Interviewer: How does a binder grip a site made largely of loops, where exposed backbone needs polar partners and small hydrophobic patches need cover? The target is a TRAM domain-containing protein from Haloferax.

Its sequence is: MSQIASKNSPDTFTIVNEVNDHGAATLRGDNGSTYHVTSYENSSFRDYLANHHAGDRVRMDIVRAGVRANVWRVSALYPGADE

The starting 72-residue minibinder is: SNFLEYFTKEELKFFRSWVLDQFEKNGSVSEKEIVAMILKTMEGGIESDDLSPKEKANLAREVAKYLLKLVQ

Modelled complex:
Amino acid sequence: MSQIASKNSPDTFTIVNEVNDHGAATLRGDNGSTYHVTSYENSSFRDYLANHHAGDRVRMDIVRAGVRANVWRVSALYPGADE
Amino acid sequence: SNFLEYFTKEELKFFRSWVLDQFEKNGSVSEKEIVAMILKTMEGGIESDDLSPKEKANLAREVAKYLLKLVQ
Repeated sequence: MSQIASKNSPDTFTIVNEVNDHGAATLRGDNGSTYHVTSYENSSFRDYLANHHAGDRVRMDIVRAGVRANVWRVSALYPGADE
Repeated sequence: SNFLEYFTKEELKFFRSWVLDQFEKNGSVSEKEIVAMILKTMEGGIESDDLSPKEKANLAREVAKYLLKLVQ
């Protein structure tokens, strides 16, 4: 059964720019939108994401942290679901 | 103008993080590159209707000049 973006599934993101030494990353959603990340609900989320490379897909929840710019915070990760 | 109050702290953190990363990887970063990054990230914002495109460009230039001090 094909995995579709169901209403009950966490969003899946593709890493565009890997987490840099200052904690910033860039993600792309399945809709093609870009999301810039600079903050994480806890450090384990940053560490997990930092072990991924550009092109990898990761399931996570993000929340908007910017108002005037496209900046987001990672609020949850779903390890194993990104396989 | 009070450009540092226009953006949230997390937005400014992203801009700083990007500039520092570019400088560390490339040995330099230009005002033009920083302006382009800021304008691109503003395209995804939800409250930017109070500035014209020209005003956004001027704001981005002022922020870029401020950020360049981090690497000079």

Designer: The binder lays helices and loops against the target's Arg64 to Val71 stretch and the surface around its His22 and His36. Every structure and outcome here is computed, not measured.

Interviewer: Binder Thr41, in helix 3, rests against target His36 and shares a backbone hydrogen bond with Asn70. Would T41F make a stronger or weaker candidate?

Designer: Far weaker, by prediction. Phenylalanine keeps both contacts, so they don't explain the drop; the ring may be too bulky.

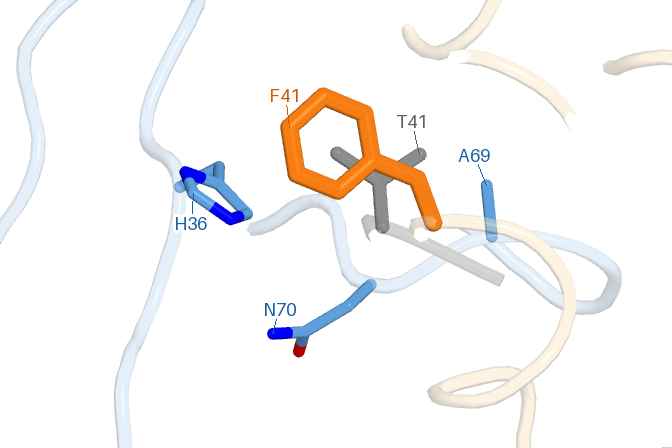
T41F beside target His36, Ala69 and Asn70, with the old side chain gray, the new orange and target residues blue. These views use one predicted model apiece and draw its polar contacts as dashes; some don't hold up in repeat predictions, and the text doesn't count them.

Interviewer: Binder Glu11, in helix 2, nestles against target Gly66, Arg68, Ala69 and Val71, hydrogen-bonding to the backbone of Val67, Arg68 and Ala69. Will E11Q engage the target more strongly?

Designer: No, the prediction is much weaker binding, with no reliable placement. Glutamine is similar in size but neutral, which suggests that this loop's backbone NH groups want a carboxylate.

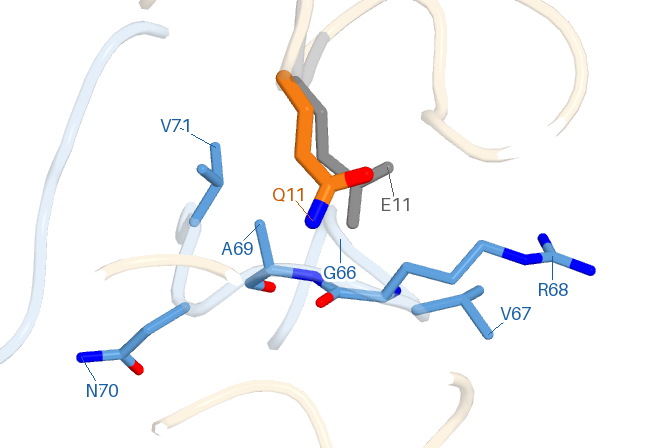
E11Q overlaid on the earlier pose, beside target Gly66 through Val71.

Interviewer: Binder Glu10 touches target Ala65, Leu20 touches target His22, and loop residue Ile46 touches target Arg64 and Val67. Would E10D/L20S/I46G bind less well?

Designer: Yes, far less well in the model. Asp10 and Ser20 keep their partners, while Gly46 retains only a backbone bond to target Val67. Contacts also shift along helix 2, where Ser17 bonds to target Asn20 instead of His22. Reduced packing and a looser loop may contribute, but no mutation is isolated.

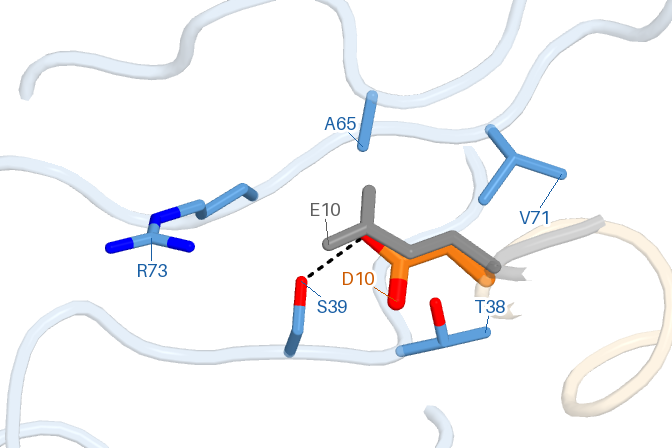
E10D with target Thr38, Ala65 and Val71.

Interviewer: E11M/F14N/I46V changes binder Glu11 and Ile46, both against the target's Val67 loop, and Phe14, which covers target Ala24, His36, Thr38 and Val71. Improvement or regression?

Designer: A large predicted regression, with no dependable pose. Removing both the carboxylate and a hydrophobic ring plausibly undermines helix 2's grip, though the effects can't be separated.

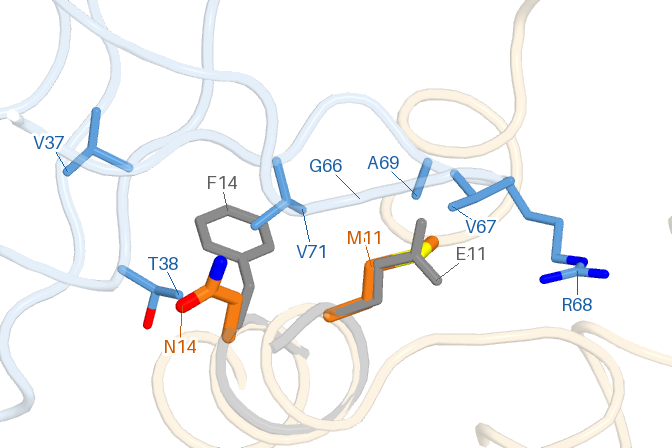
F14N and E11M overlaid on the earlier pose, near target Thr38, Arg68 and Val71.

Interviewer: Binder Ser17 hydrogen-bonds to target His22's backbone, while Glu10 and Glu11 meet the target loop beginning at Ala65. Is binding preserved in E10R/E11W/S17L?

Designer: No, it is predicted to fall sharply, and the binder's placement is uncertain. Losing Glu11 could suffice, though the larger side chains may also crowd the site. The starting design remains the current lead.

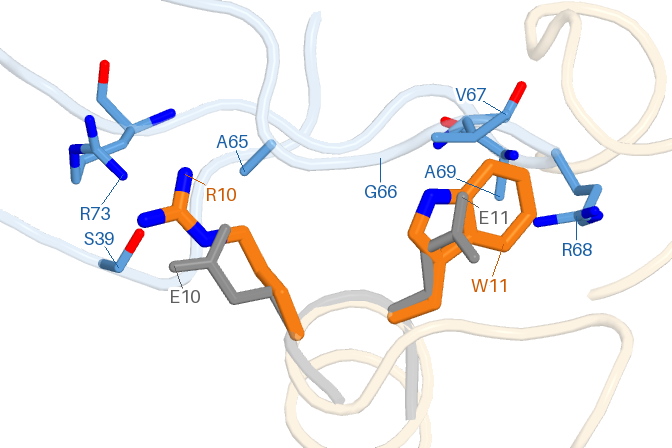
E11W and E10R overlaid on the earlier pose, near target Ala65 through Ala69.

Interviewer: Would F14L alone, replacing the binder ring over target Ala24, His36, Thr38 and Val71, make a stronger or weaker candidate?

Designer: Neither; it is modelled as equivalent and isn't kept. Leucine loses target Ala24 but holds the others, and binder Ile46 stops packing against target Val67. Hydrophobic cover apparently matters more than aromaticity.

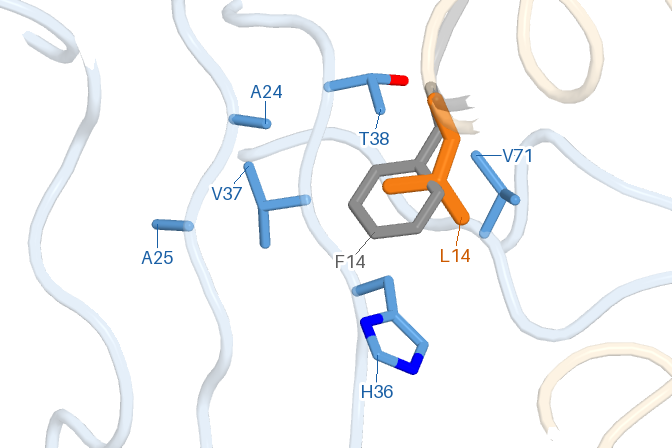
F14L among target Ala24, His36, Thr38 and Val71.

Interviewer: Back to binder Thr41, against target His36 and Asn70. Will T41V let the binder engage more strongly?

Designer: Yes, the prediction is stronger binding, and this becomes the current lead. Both contacts persist; binder Phe14 gains target Val37, while Ile46 loses its packing with target Val67. Valine swaps a hydroxyl for a methyl, so this spot seems to favor a compact, nonpolar group.

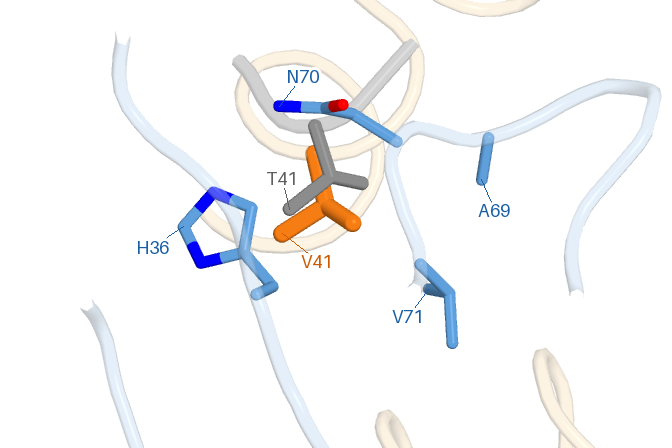
T41V beside target His36, Asn70 and Val71.

Interviewer: Binder Glu10 meets target Ala65, Lys13 bonds to target Thr38's backbone, and Val41 lies against target His36. Would E10N/K13T/V41T bind less well than the current lead?

Designer: Yes, much less well, as computed. Asn10 keeps its contact, Thr13 only grazes target Thr38, and Phe14 loses target Val37, although Thr41 adds target Ala69. Undoing the valine probably contributes, but the other mutations may too.

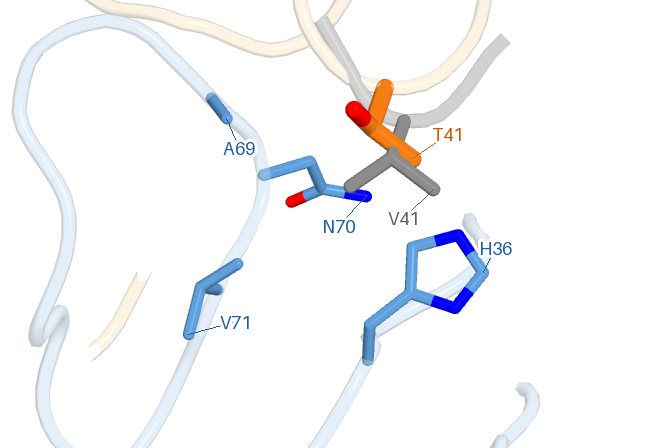
V41T beside target His36, Ala69 and Asn70.

Interviewer: Binder loop residue Glu47 touches target Val67, pairs with its backbone, and forms a salt bridge with target Arg68. Does E47Q preserve binding?

Designer: Essentially, yes, in the prediction, and the lead stands. Glutamine keeps the Val67 contacts and hydrogen-bonds to target Arg68, so the charge looks dispensable.

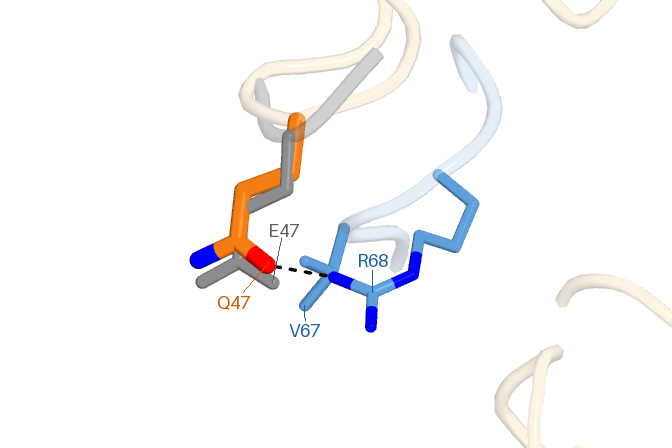
E47Q with target Val67 and Arg68.

Interviewer: Binder Val41 contacts target His36, Met42 brushes target Arg68 and Ala69, and Ile46 leans on target Arg64. Is V41R/M42K/I46S a stronger or weaker candidate?

Designer: Far weaker by prediction, with no trustworthy pose. Arginine may be too large at position 41, and new positive charges may repel the target's arginines, but this round can't distinguish the causes.

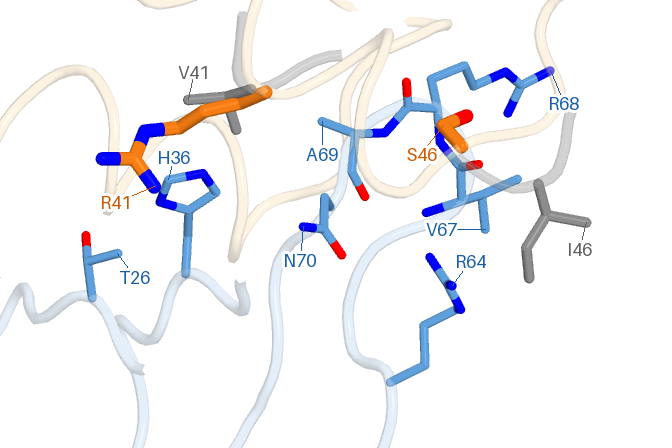
V41R and I46S overlaid on the earlier pose, near target His36, Arg64 and Arg68.

Interviewer: Will E47N, shortening the binder side chain that meets target Val67 and Arg68, strengthen engagement?

Designer: No, expected binding is about the same, so Glu47 stays. Asparagine loses the salt bridge and backbone bond and only skims target Val67, suggesting that those contacts add little.

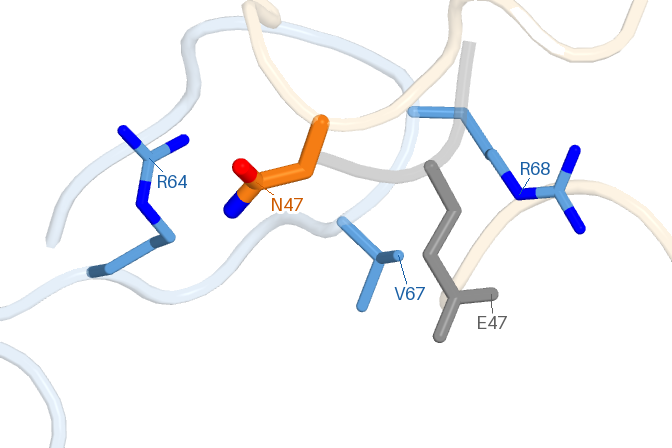
E47N near target Arg64, Val67 and Arg68.

Interviewer: Binder Ser17 bonds to target His22's backbone, Ile46 meets target Arg64 and Val67, and Tyr66, in helix 4, has no lasting target contact. Is S17A/I46A/Y66E an improvement or a regression?

Designer: A predicted improvement, and all three join Val41 in the current lead. Ala17 loses the hydrogen bond but still touches target His22, Ala46 keeps isoleucine's contacts, and Glu66 stays off the interface. The contacts don't explain the gain. Alanine may stabilize helix 2, but no mutation can take individual credit.

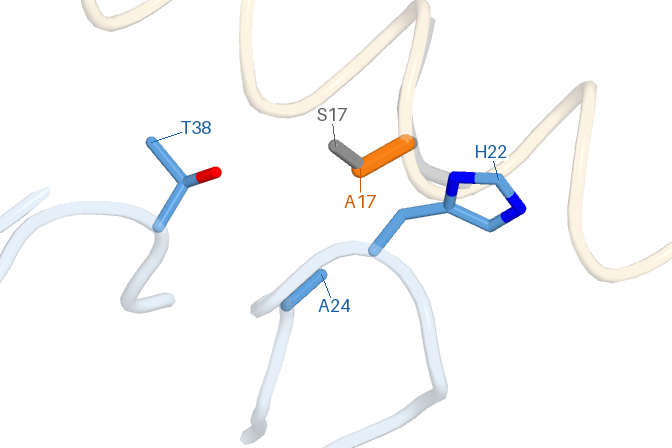
S17A with target His22, Ala24 and Thr38.

Interviewer: Binder Lys13 now simply rests on target Thr38. Is binding preserved with K13H?

Designer: Yes, it is modelled as essentially unchanged, and lysine stays. Histidine adds a hydrogen bond to target Thr38, which perhaps only replaces one to water.

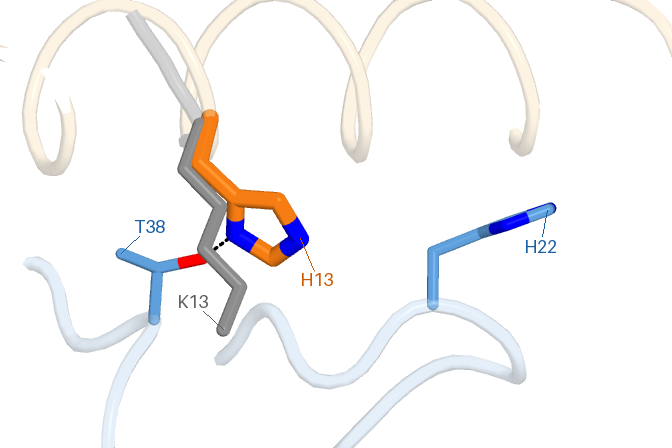
K13H near target His22 and Thr38.

Interviewer: Binder Glu11 still bonds to the target backbone from Val67 to Ala69. Would E11M alone be a stronger or weaker candidate?

Designer: Much weaker, the prediction says. Methionine touches the same neighbors but makes none of those hydrogen bonds, and binder Phe7 and Thr8 lose target Arg68 and Val67, respectively. Filling the space apparently can't replace the carboxylate.

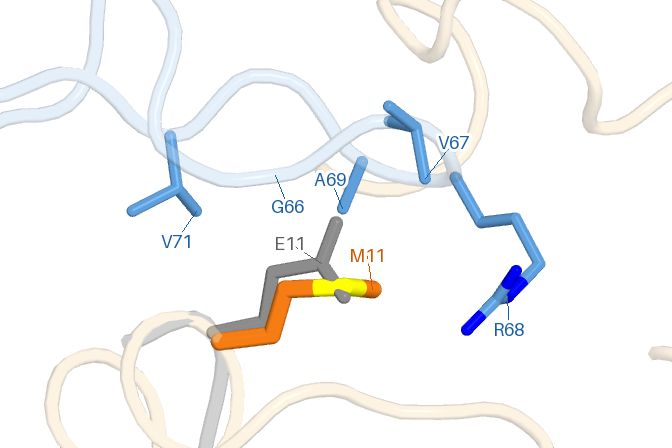
E11M beside target Gly66 through Ala69 and Val71.

Interviewer: Binder Asp50, in a loop, forms a salt bridge with target Arg68. Would D50S bind less well?

Designer: No, about as well in the model, so the lead holds. Serine makes no steady target contact; perhaps binder Glu47 is partner enough for that arginine.

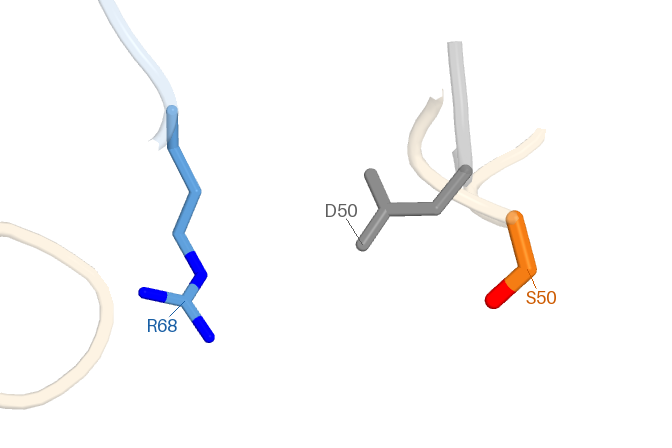
D50S with target Arg68.

Interviewer: Binder Glu33, in helix 3, has no consistent target contact. Is E33Q an improvement or a regression?

Designer: Neither; predicted binding is on par, and it isn't carried forward. Glutamine also stays off the target, which likely explains the tolerance.

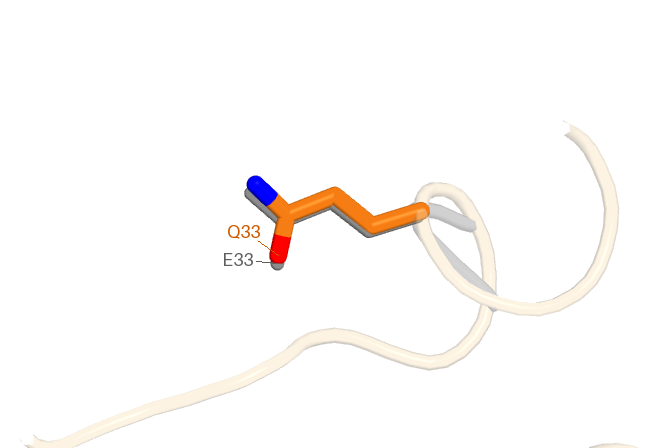
E33Q, with no target residue close enough to draw.

Interviewer: E47R reverses the charge of binder Glu47, which touches target Val67 and pairs with Arg68. Is binding preserved?

Designer: Yes, essentially, as computed, and the lead is unchanged. Arginine keeps the Val67 contacts despite sitting near target Arg68's like charge. Together with the glutamine and asparagine variants, this suggests a permissive position.

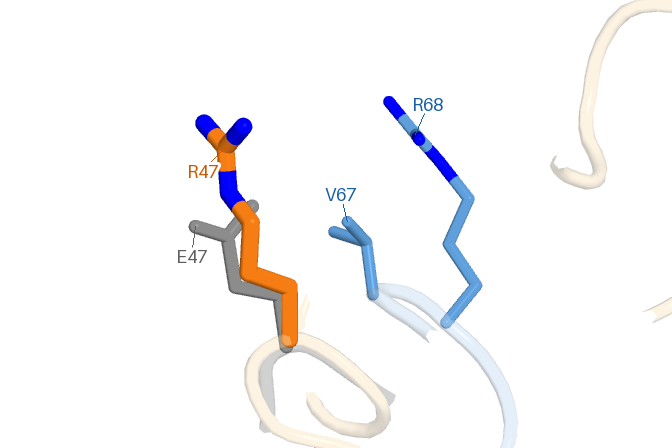
E47R beside target Val67 and Arg68.

Interviewer: Which design is best overall?

Designer: The one carrying S17A/T41V/I46A/Y66E, predicted to bind far better than the start, with a confidently modelled interface.

Its sequence is: SNFLEYFTKEELKFFRAWVLDQFEKNGSVSEKEIVAMILKVMEGGAESDDLSPKEKANLAREVAKELLKLVQ

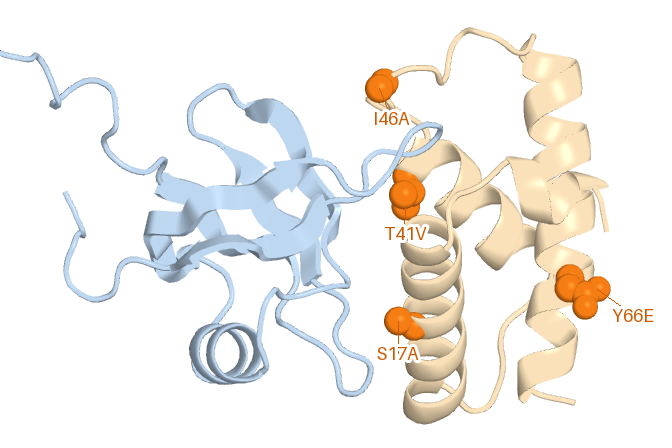
The final complex, with the target pale blue, the binder pale orange and the S17A/T41V/I46A/Y66E side chains as orange spheres.

Interviewer: What does this target want from a binder?

Designer: Above all, the predictions favor glutamate at binder position 11, facing the target backbone from Val67 to Ala69. They also favor compact, nonpolar valine at 41 against target His36, and phenylalanine or leucine at 14 over target His36, Thr38 and Val71. Alanines at 17 and 46 with glutamate at 66 are supported only as a set. Binder positions 13, 33, 47 and 50 tolerate the single mutations tried, and the salt bridges to target Arg68 look individually optional. The predictions argue against replacing Glu11, even with glutamine, and against bulk at 41. More tentatively, since these come only in combinations, they disfavor a polar residue at 14, glycine at 46 and positive charges at 41 and 42.